A glutamate on a short helix is the only acidic residue at this site on the target, an Mth938-like domain-containing protein from Pseudomonadota. Around it lie hydrophobic and polar side chains from the helix, nearby loops and a strand. The binder is a 119-residue nanobody, numbered sequentially along its chain rather than by an antibody scheme. The structures and binding effects described here may be plausible, but all are computed and none is measured.

Target sequence: MDLSESVTKHPNIIKSAAADYCEFYHQIYRQSIIIPWDDAVESVKINDVSSLNTRLIKRLAKFNPEVILLATGERIVFPDTEILTPLIKNNIGFEVLDNQAAARTFNILMSEDRKVVCLMLIAD

Starting nanobody: QVQLVESGGGLVQAGGSLRLSCGASGTTSNIIGMGWYRQASGKQRELVASILGRRIFLYADSVKGRFTISRDNAKNTVYLQMNSLKPEDTAVYYCKAILLRGDEVYGYWGQGTQVTVSS

Co-folded model of the target and the binder:
């Protein structure tokens, strides 16, 4: 690890991710999580896209991020677009990615000081 | 009530381009999103591209870089510019509109337009 990175590394920087885990430098999660840019990582019980609802989307919107990343596991799965309506009035962006791509995108946005929340669906 | 009419489908050779249009009519003031889905023979309907509000642009991974969705809010019309078409893009393309009336969300579908890409 680069010493300059260890001094400035935010604890929510993702070391690696796959369909069945998300590893941070201090902890690994094997269940779905919400990863905000500047708050504690939270576990959630939803593990597939079909279980997403507007209540969870509203919970993500409460962080007031610039963009929400939905990480759907090994491959991209789009939610019903109707559940995304809470994001529209606050002009929040939304992207759907597989877990590895979402981890890379999240870290890039963090390095740019962008306000990002990732909901990562993890099969348990 | 909203009615959606797709146009611009047809037969095109691989590598070619098409532009789909979908016009919304009726009670359209509450439309908050519009998009395109497709269904190939024997397959499930899948998202191609969608615009929700001003910031949400969704693209299927298979069409990124080749297709562009755009919207003319004054005309309540959504467009799909399809470039570098491939035979696997052959499908019936459906327009979808999402309306928010108060707290209630409504979805409306068009009748579809056929796109056929020959090799």
């Amino acid at each position: 690890m680069d010493l300059s990175e260890s001094v400035t590394k935010h604890p929510n920087i993702i070391k690696s991710a796959a369909a069945d885990y998300c590893e941070f430098y201090h902890q690994i999660y094997r269940q779905s999580i919400i990863i905000p840019w500047d708050d504690a990582v939270e576990s959630v019980k939803i593990n597939d896209v079909s279980s997403l609802n507007t209540r969870l989307i509203k919970r993500l919107a409460k962080f007031n991020p610039e963009v929400i990343l939905l990480a759907t596991g090994e491959r991209i799965v789009f939610p019903d677009t109707e559940i995304l309506t809470p994001l529209i009035k606050n002009n929040i962006g939304f992207e759907v990615l597989d877990n590895q791509a979402a981890a890379r995108t999240f870290n890039i946005l963090m390095s740019e000081d962008r306000k990002v929340v990732c909901l990562m669906l993890i099969a348990d | 009530q909203v009615q959606l009419v797709e146009s611009g489908g047809g037969l095109v050779q691989a590598g070619g381009s098409l532009r789909l249009s979908c016009g919304a009519s009726g009670t359209t003031s509450n439309i908050i999103g519009m998009g395109w889905y497709r269904q190939a023979s024997g397959k499930q309907r899948e998202l191609v591209a969608s615009i929700l509000g001003r910031r949400i642009f969704l693209y299927a991974d298979s069409v990124k870089g080749r297709f562009t969705i755009s919207r003319d809010n004054a005309k309540n019309t959504v467009y799909l510019q399809m470039n570098s078409l491939k035979p696997e893009d052959t499908a019936v393309y459906y327009c979808k509109a999402i309306l928010l009336r108060g707290d209630e969300v409504y979805g409306y579908w068009g009748q579809g337009t056929q796109v056929t890409v020959s090799s």

In the starting model, the binder's I32 (CDR1) rests on target T85 and I88, and its framework L47 on F78. From CDR2, L52, I56 and L58 cover a largely hydrophobic patch, while R55 hydrogen bonds to the target backbone. From CDR3, K96, I98 and V105 surround the glutamate, target E82. This design is the first lead, and all mutations are in the binder.

## Trial 1: G53W

With G53W in CDR2, the design is predicted to bind far worse than the current lead. The glycine only grazes target I88, and the tryptophan variant has no reliable pose. There may be no room for an indole ring, or the loop may need glycine's backbone freedom.

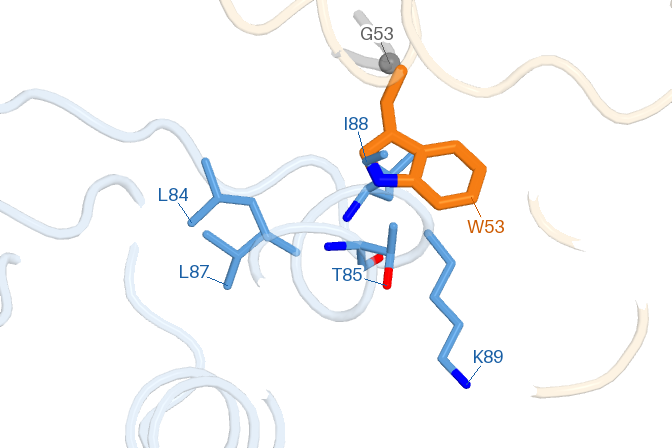
G53W laid onto the earlier pose near target L84, T85, L87, I88 and K89, with the old side chain gray, the new one orange and target residues blue. Only one of the repeated predictions is pictured each time, with dashes for its possible hydrogen bonds; only those that persist from model to model count as bonds in the text.

## Trial 2: L52I

The CDR2 mutation L52I scores level with the current lead and is not kept. Leucine lies against target T81, L84 and I88. Isoleucine retains T81 and I88, while binder I56 picks up L84, so much the same surface seems to stay covered.

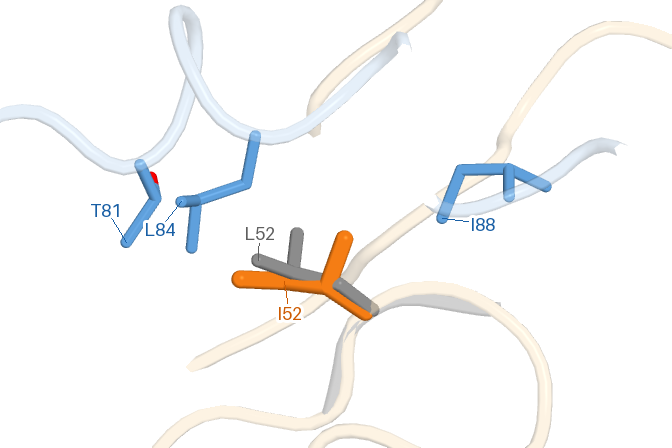
L52I with target T81, L84 and I88.

## Trial 3: L58V

L58V, also in CDR2, gives a far poorer predicted binder. Leucine sits against the rings of target F78 and F94, whereas the valine variant cannot be placed with confidence. Valine is shorter and branches next to the backbone, so it may fit these rings badly.

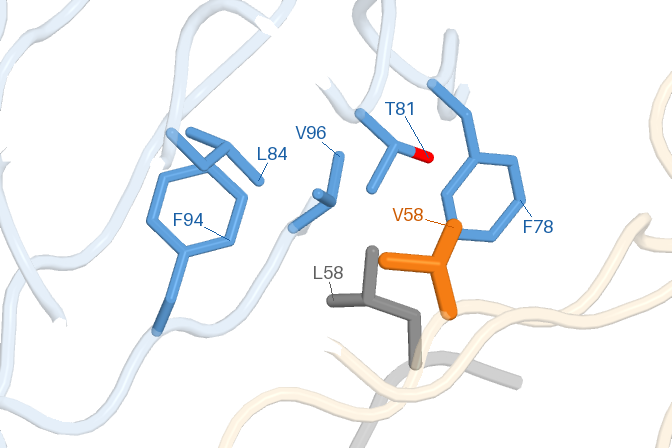
L58V with target F78, T81, L84, F94 and V96.

## Trial 4: K96Q and V105R

Together, K96Q and V105R in CDR3 score far below the current lead. K96 forms a salt bridge with target E82, and V105 touches E82 and T85. No dependable pose emerges once both change. Losing the lysine's charge or crowding the helix with arginine could each be responsible.

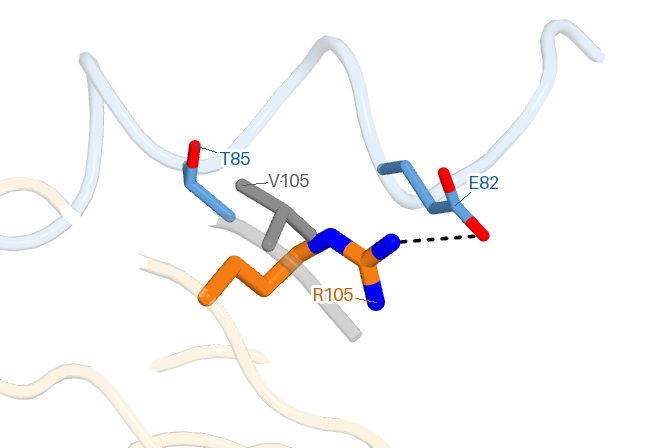
V105R with target E82 and T85.

## Trial 5: R55T and V105P

R55T in CDR2 with V105P in CDR3 is predicted to bind better, and this design becomes the current lead. R55 hydrogen bonds to the backbones of target E66 and N91 and touches N91 and G93. The shorter threonine bonds to the backbones of N91 and I92 and still rests on N91. Proline keeps the E82 contact but gives up T85, and binder L52 loses L84. This trial alone cannot divide the credit between the mutations.

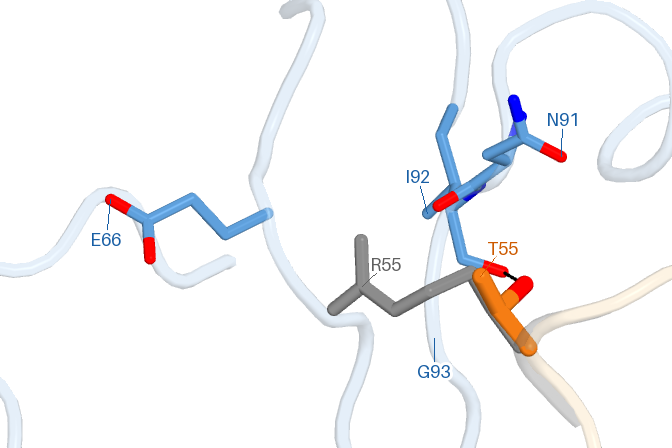
R55T with target E66, N91, I92 and G93.

## Trial 6: P105V

Restoring valine with P105V scores below the current lead, so proline stays. Valine touches target T85 as well as E82, so the contacts do not explain the loss. The reversal does show that proline is preferred when T55 is present, perhaps because its ring holds CDR3 in a suitable shape.

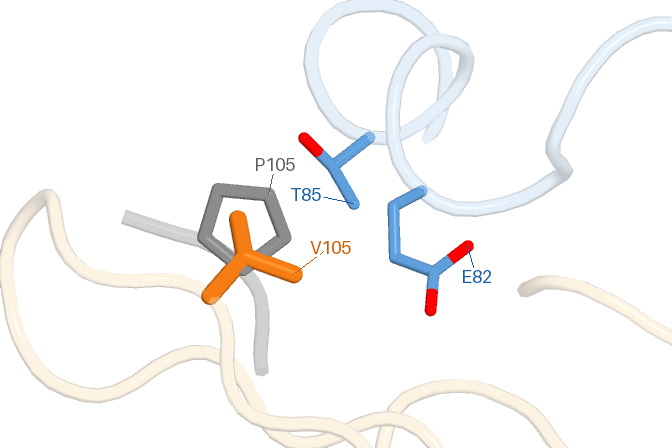
P105V with target E82 and T85.

## Trial 7: L58V and P105D

The combination of L58V and P105D is predicted to bind far worse. In the current lead, L58 meets target F78 and P105 meets E82, but the variant's placement is uncertain. Aspartate could repel E82, although L58V was already very costly alone and may be explanation enough.

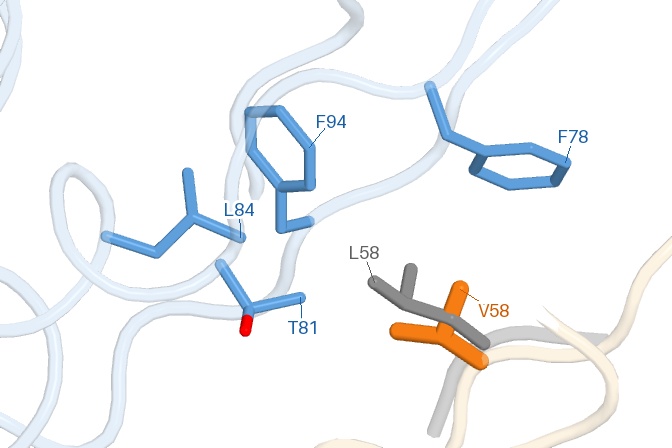
L58V laid onto the earlier pose, with target F78, T81, L84 and F94.

## Trial 8: I98T

I98T in CDR3 yields a much poorer predicted binder. Isoleucine packs against target T81 and E82, while threonine only brushes these residues and T85. The smaller, more polar side chain probably leaves this part of the helix poorly covered. Although the target residues here are polar, their methyl and methylene groups offer a nonpolar surface.

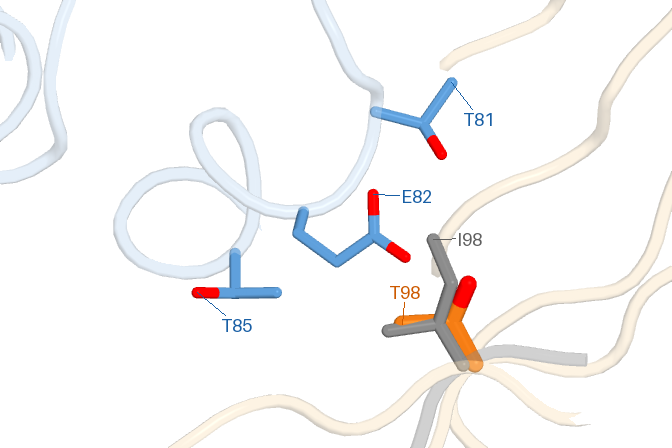
I98T with target T81, E82 and T85.

## Trial 9: L52P and Y59R

A design carrying L52P and Y59R, both in CDR2, scores far below the current lead. L52 contacts target T81 and I88, and Y59 lies at the fringe of F78. The variant has no trustworthy pose. Proline may distort the backbone and remove useful packing, but its effect cannot be separated from that of arginine.

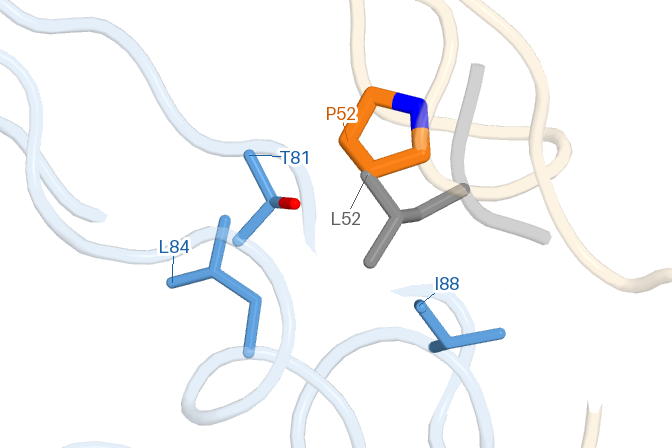
L52P with target T81, L84 and I88.

## Trial 10: L52I

Applied to the current lead, L52I again leaves predicted binding about the same and is not adopted. Both side chains contact target T81 and I88, and binder I56 again gains L84. The position appears to accept either isomer.

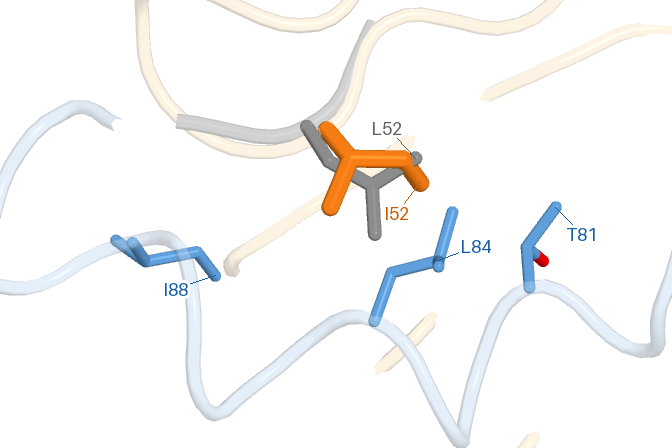
L52I with target T81, L84 and I88.

## Trial 11: I32S and G107K

I32S in CDR1 with G107K in CDR3 scores about even with the current lead, which stays in place. Serine largely gives up the isoleucine's packing on target T85 and I88. Lysine forms a salt bridge with E82, which glycine hardly reaches, and binder K96 gains a hydrogen bond to T81. The gains may offset the loss, or both mutations may matter little.

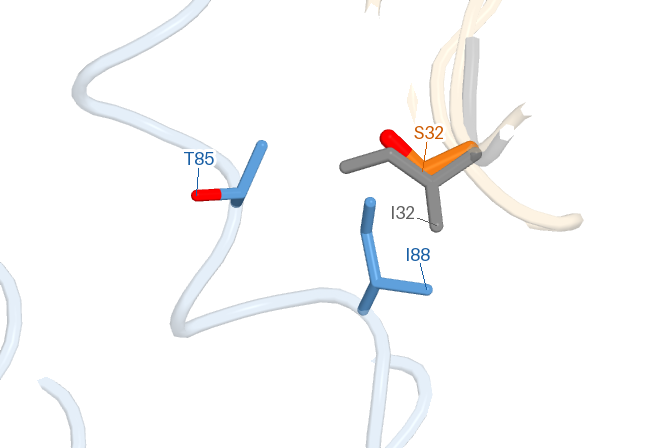
I32S with target T85 and I88.

## Trial 12: L58I

With L58I, the design is predicted to bind far worse. Leucine contacts target F78, and no convincing pose is found with isoleucine. Since the two are equal in size and similarly hydrophobic, shape is the likely cause. Isoleucine shares valine's branch next to the backbone, which may suit this spot poorly.

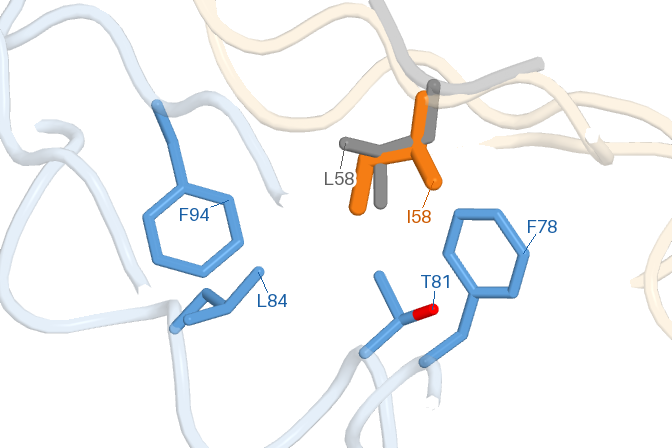
L58I with target F78, T81, L84 and F94.

## Trial 13: K96R and I98P

K96R and I98P in CDR3 make a far poorer predicted binder. The nanobody adopts a different pose, in which R96 pairs with target E95 instead of E82, and P98 lies against E95 instead of T81 and E82. A salt bridge at this new location evidently does not make up for the original arrangement. Either mutation could drive the shift.

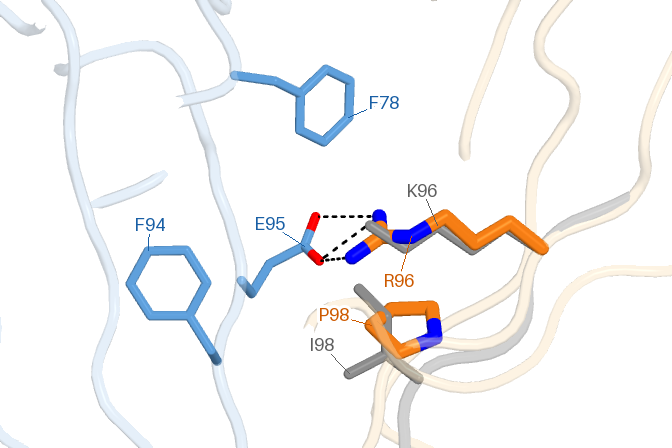
K96R and I98P, with the old binder laid onto the new pose beside target F78, F94 and E95.

## Trial 14: L58V

L58V alone scores far below the current lead, as it does against the starting design. The leucine's contact with target F78 again gives way to an unresolved pose. The preference for leucine therefore holds with T55 and P105 present, and the drop in trial 7 need not involve aspartate.

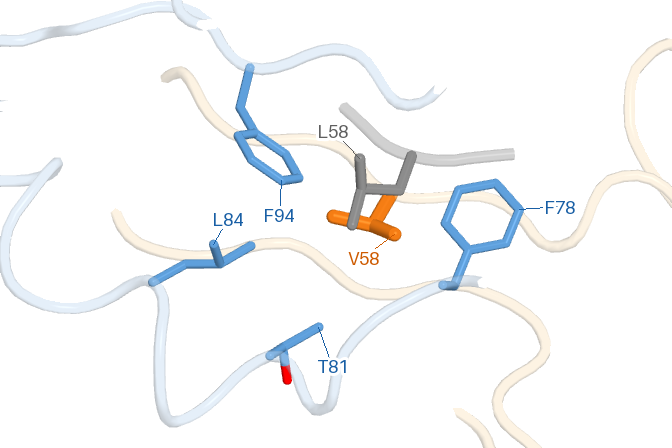
L58V with target F78, T81, L84 and F94.

## Trial 15: G53D

The G53D variant is predicted to bind much worse. Glycine makes only slight contact with target I88, and with aspartate the complex cannot be modelled reliably. Side chains as different as aspartate and tryptophan both score poorly, which suggests a need for glycine's small size or backbone flexibility.

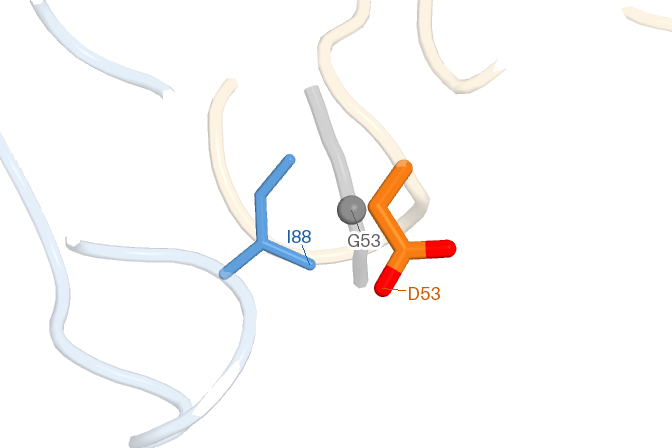
G53D with target I88.

## Trial 16: I56V and I98K

Combining I56V in CDR2 with I98K in CDR3 scores far below the current lead. The pose changes, taking residue 56 from target L87 and F94 to L69, E95, L97 and T105. Residue 98 leaves T81 and E82 to form a salt bridge with E112. Less hydrophobic bulk at 56 or a charge at 98 might destabilize the original pose, but neither is tested alone.

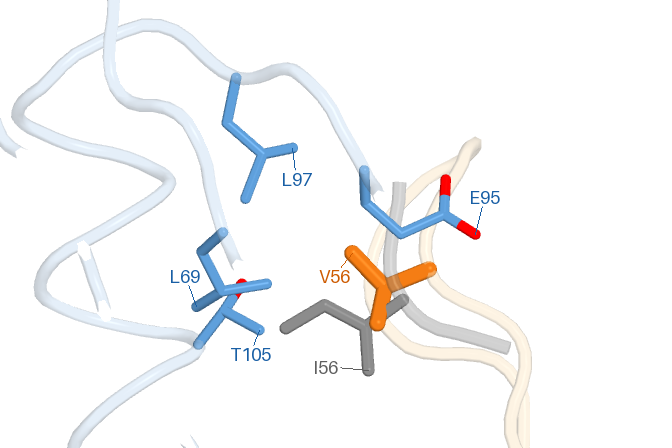
I56V, with the old binder laid onto the new pose beside target L69, E95, L97 and T105.

## Trial 17: I98L

I98L in CDR3 is predicted to bind far better and becomes the current lead. Leucine contacts target T81 and E82 just as isoleucine does, and the differences appear elsewhere. Binder K96 gains a hydrogen bond to T81, D103 forms a salt bridge with K89, and P105 reaches T85, while I56 loses L87. Leucine's more distant branch point may let CDR3 settle more closely on the helix while keeping the nonpolar cover that threonine lacks.

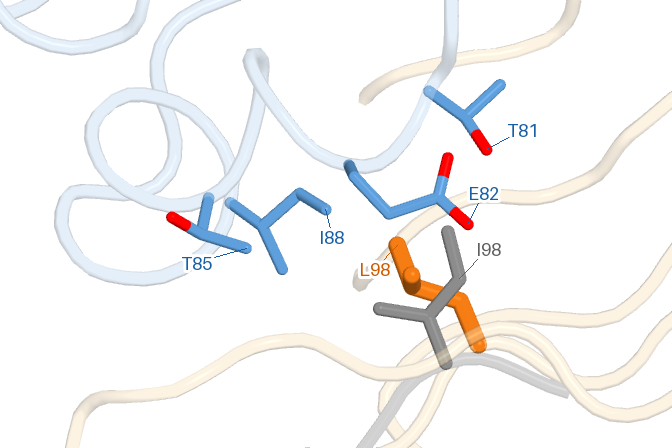
I98L with target T81, E82, T85 and I88.

## What the target wants

The best design overall comes from trial 17 and carries R55T, I98L and V105P. It is predicted to bind far better than the start, with a confidently modelled interface.

Final nanobody: QVQLVESGGGLVQAGGSLRLSCGASGTTSNIIGMGWYRQASGKQRELVASILGRTIFLYADSVKGRFTISRDNAKNTVYLQMNSLKPEDTAVYYCKALLLRGDEPYGYWGQGTQVTVSS

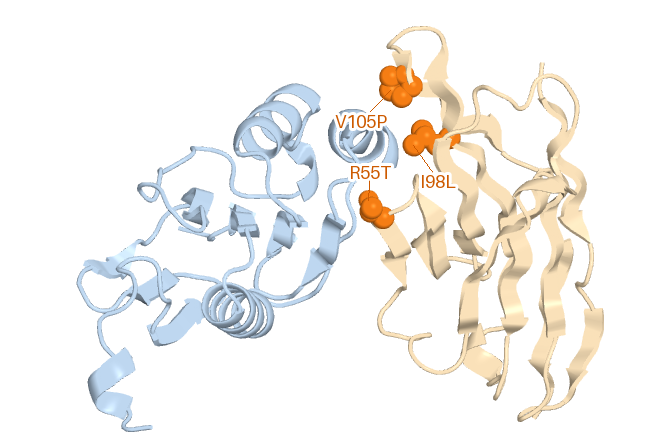
The final complex, with the target pale blue, the binder pale orange and side chains that differ from the start as orange spheres.

The predictions favor hydrophobic cover for the target's phenylalanines and helix. Binder L47 and L58 meet F78, while I56 and L58 meet F94. Position 58 calls for leucine over valine or isoleucine. Position 52 accepts leucine or isoleucine against T81 and I88, and position 53 does best as glycine. Binder I32 also touches I88, and T55 hydrogen bonds to the backbone of I92, though neither is shown to be essential.

In CDR3, the predictions favor leucine at 98 against target T81 and E82, and proline over valine at 105. Binder L100 adds packing on T85 and K89. Complementary charges flank these contacts, with binder K96 paired to E82 and D103 to K89, although neither is mutated alone.

The changes to avoid are branching next to the backbone at 58, a bulky or acidic residue at 53, and a small polar residue at 98. Replacing K96, or placing proline at 52, proline or lysine at 98, or a charge at 105, also looks unfavorable, but that evidence comes only from paired mutations.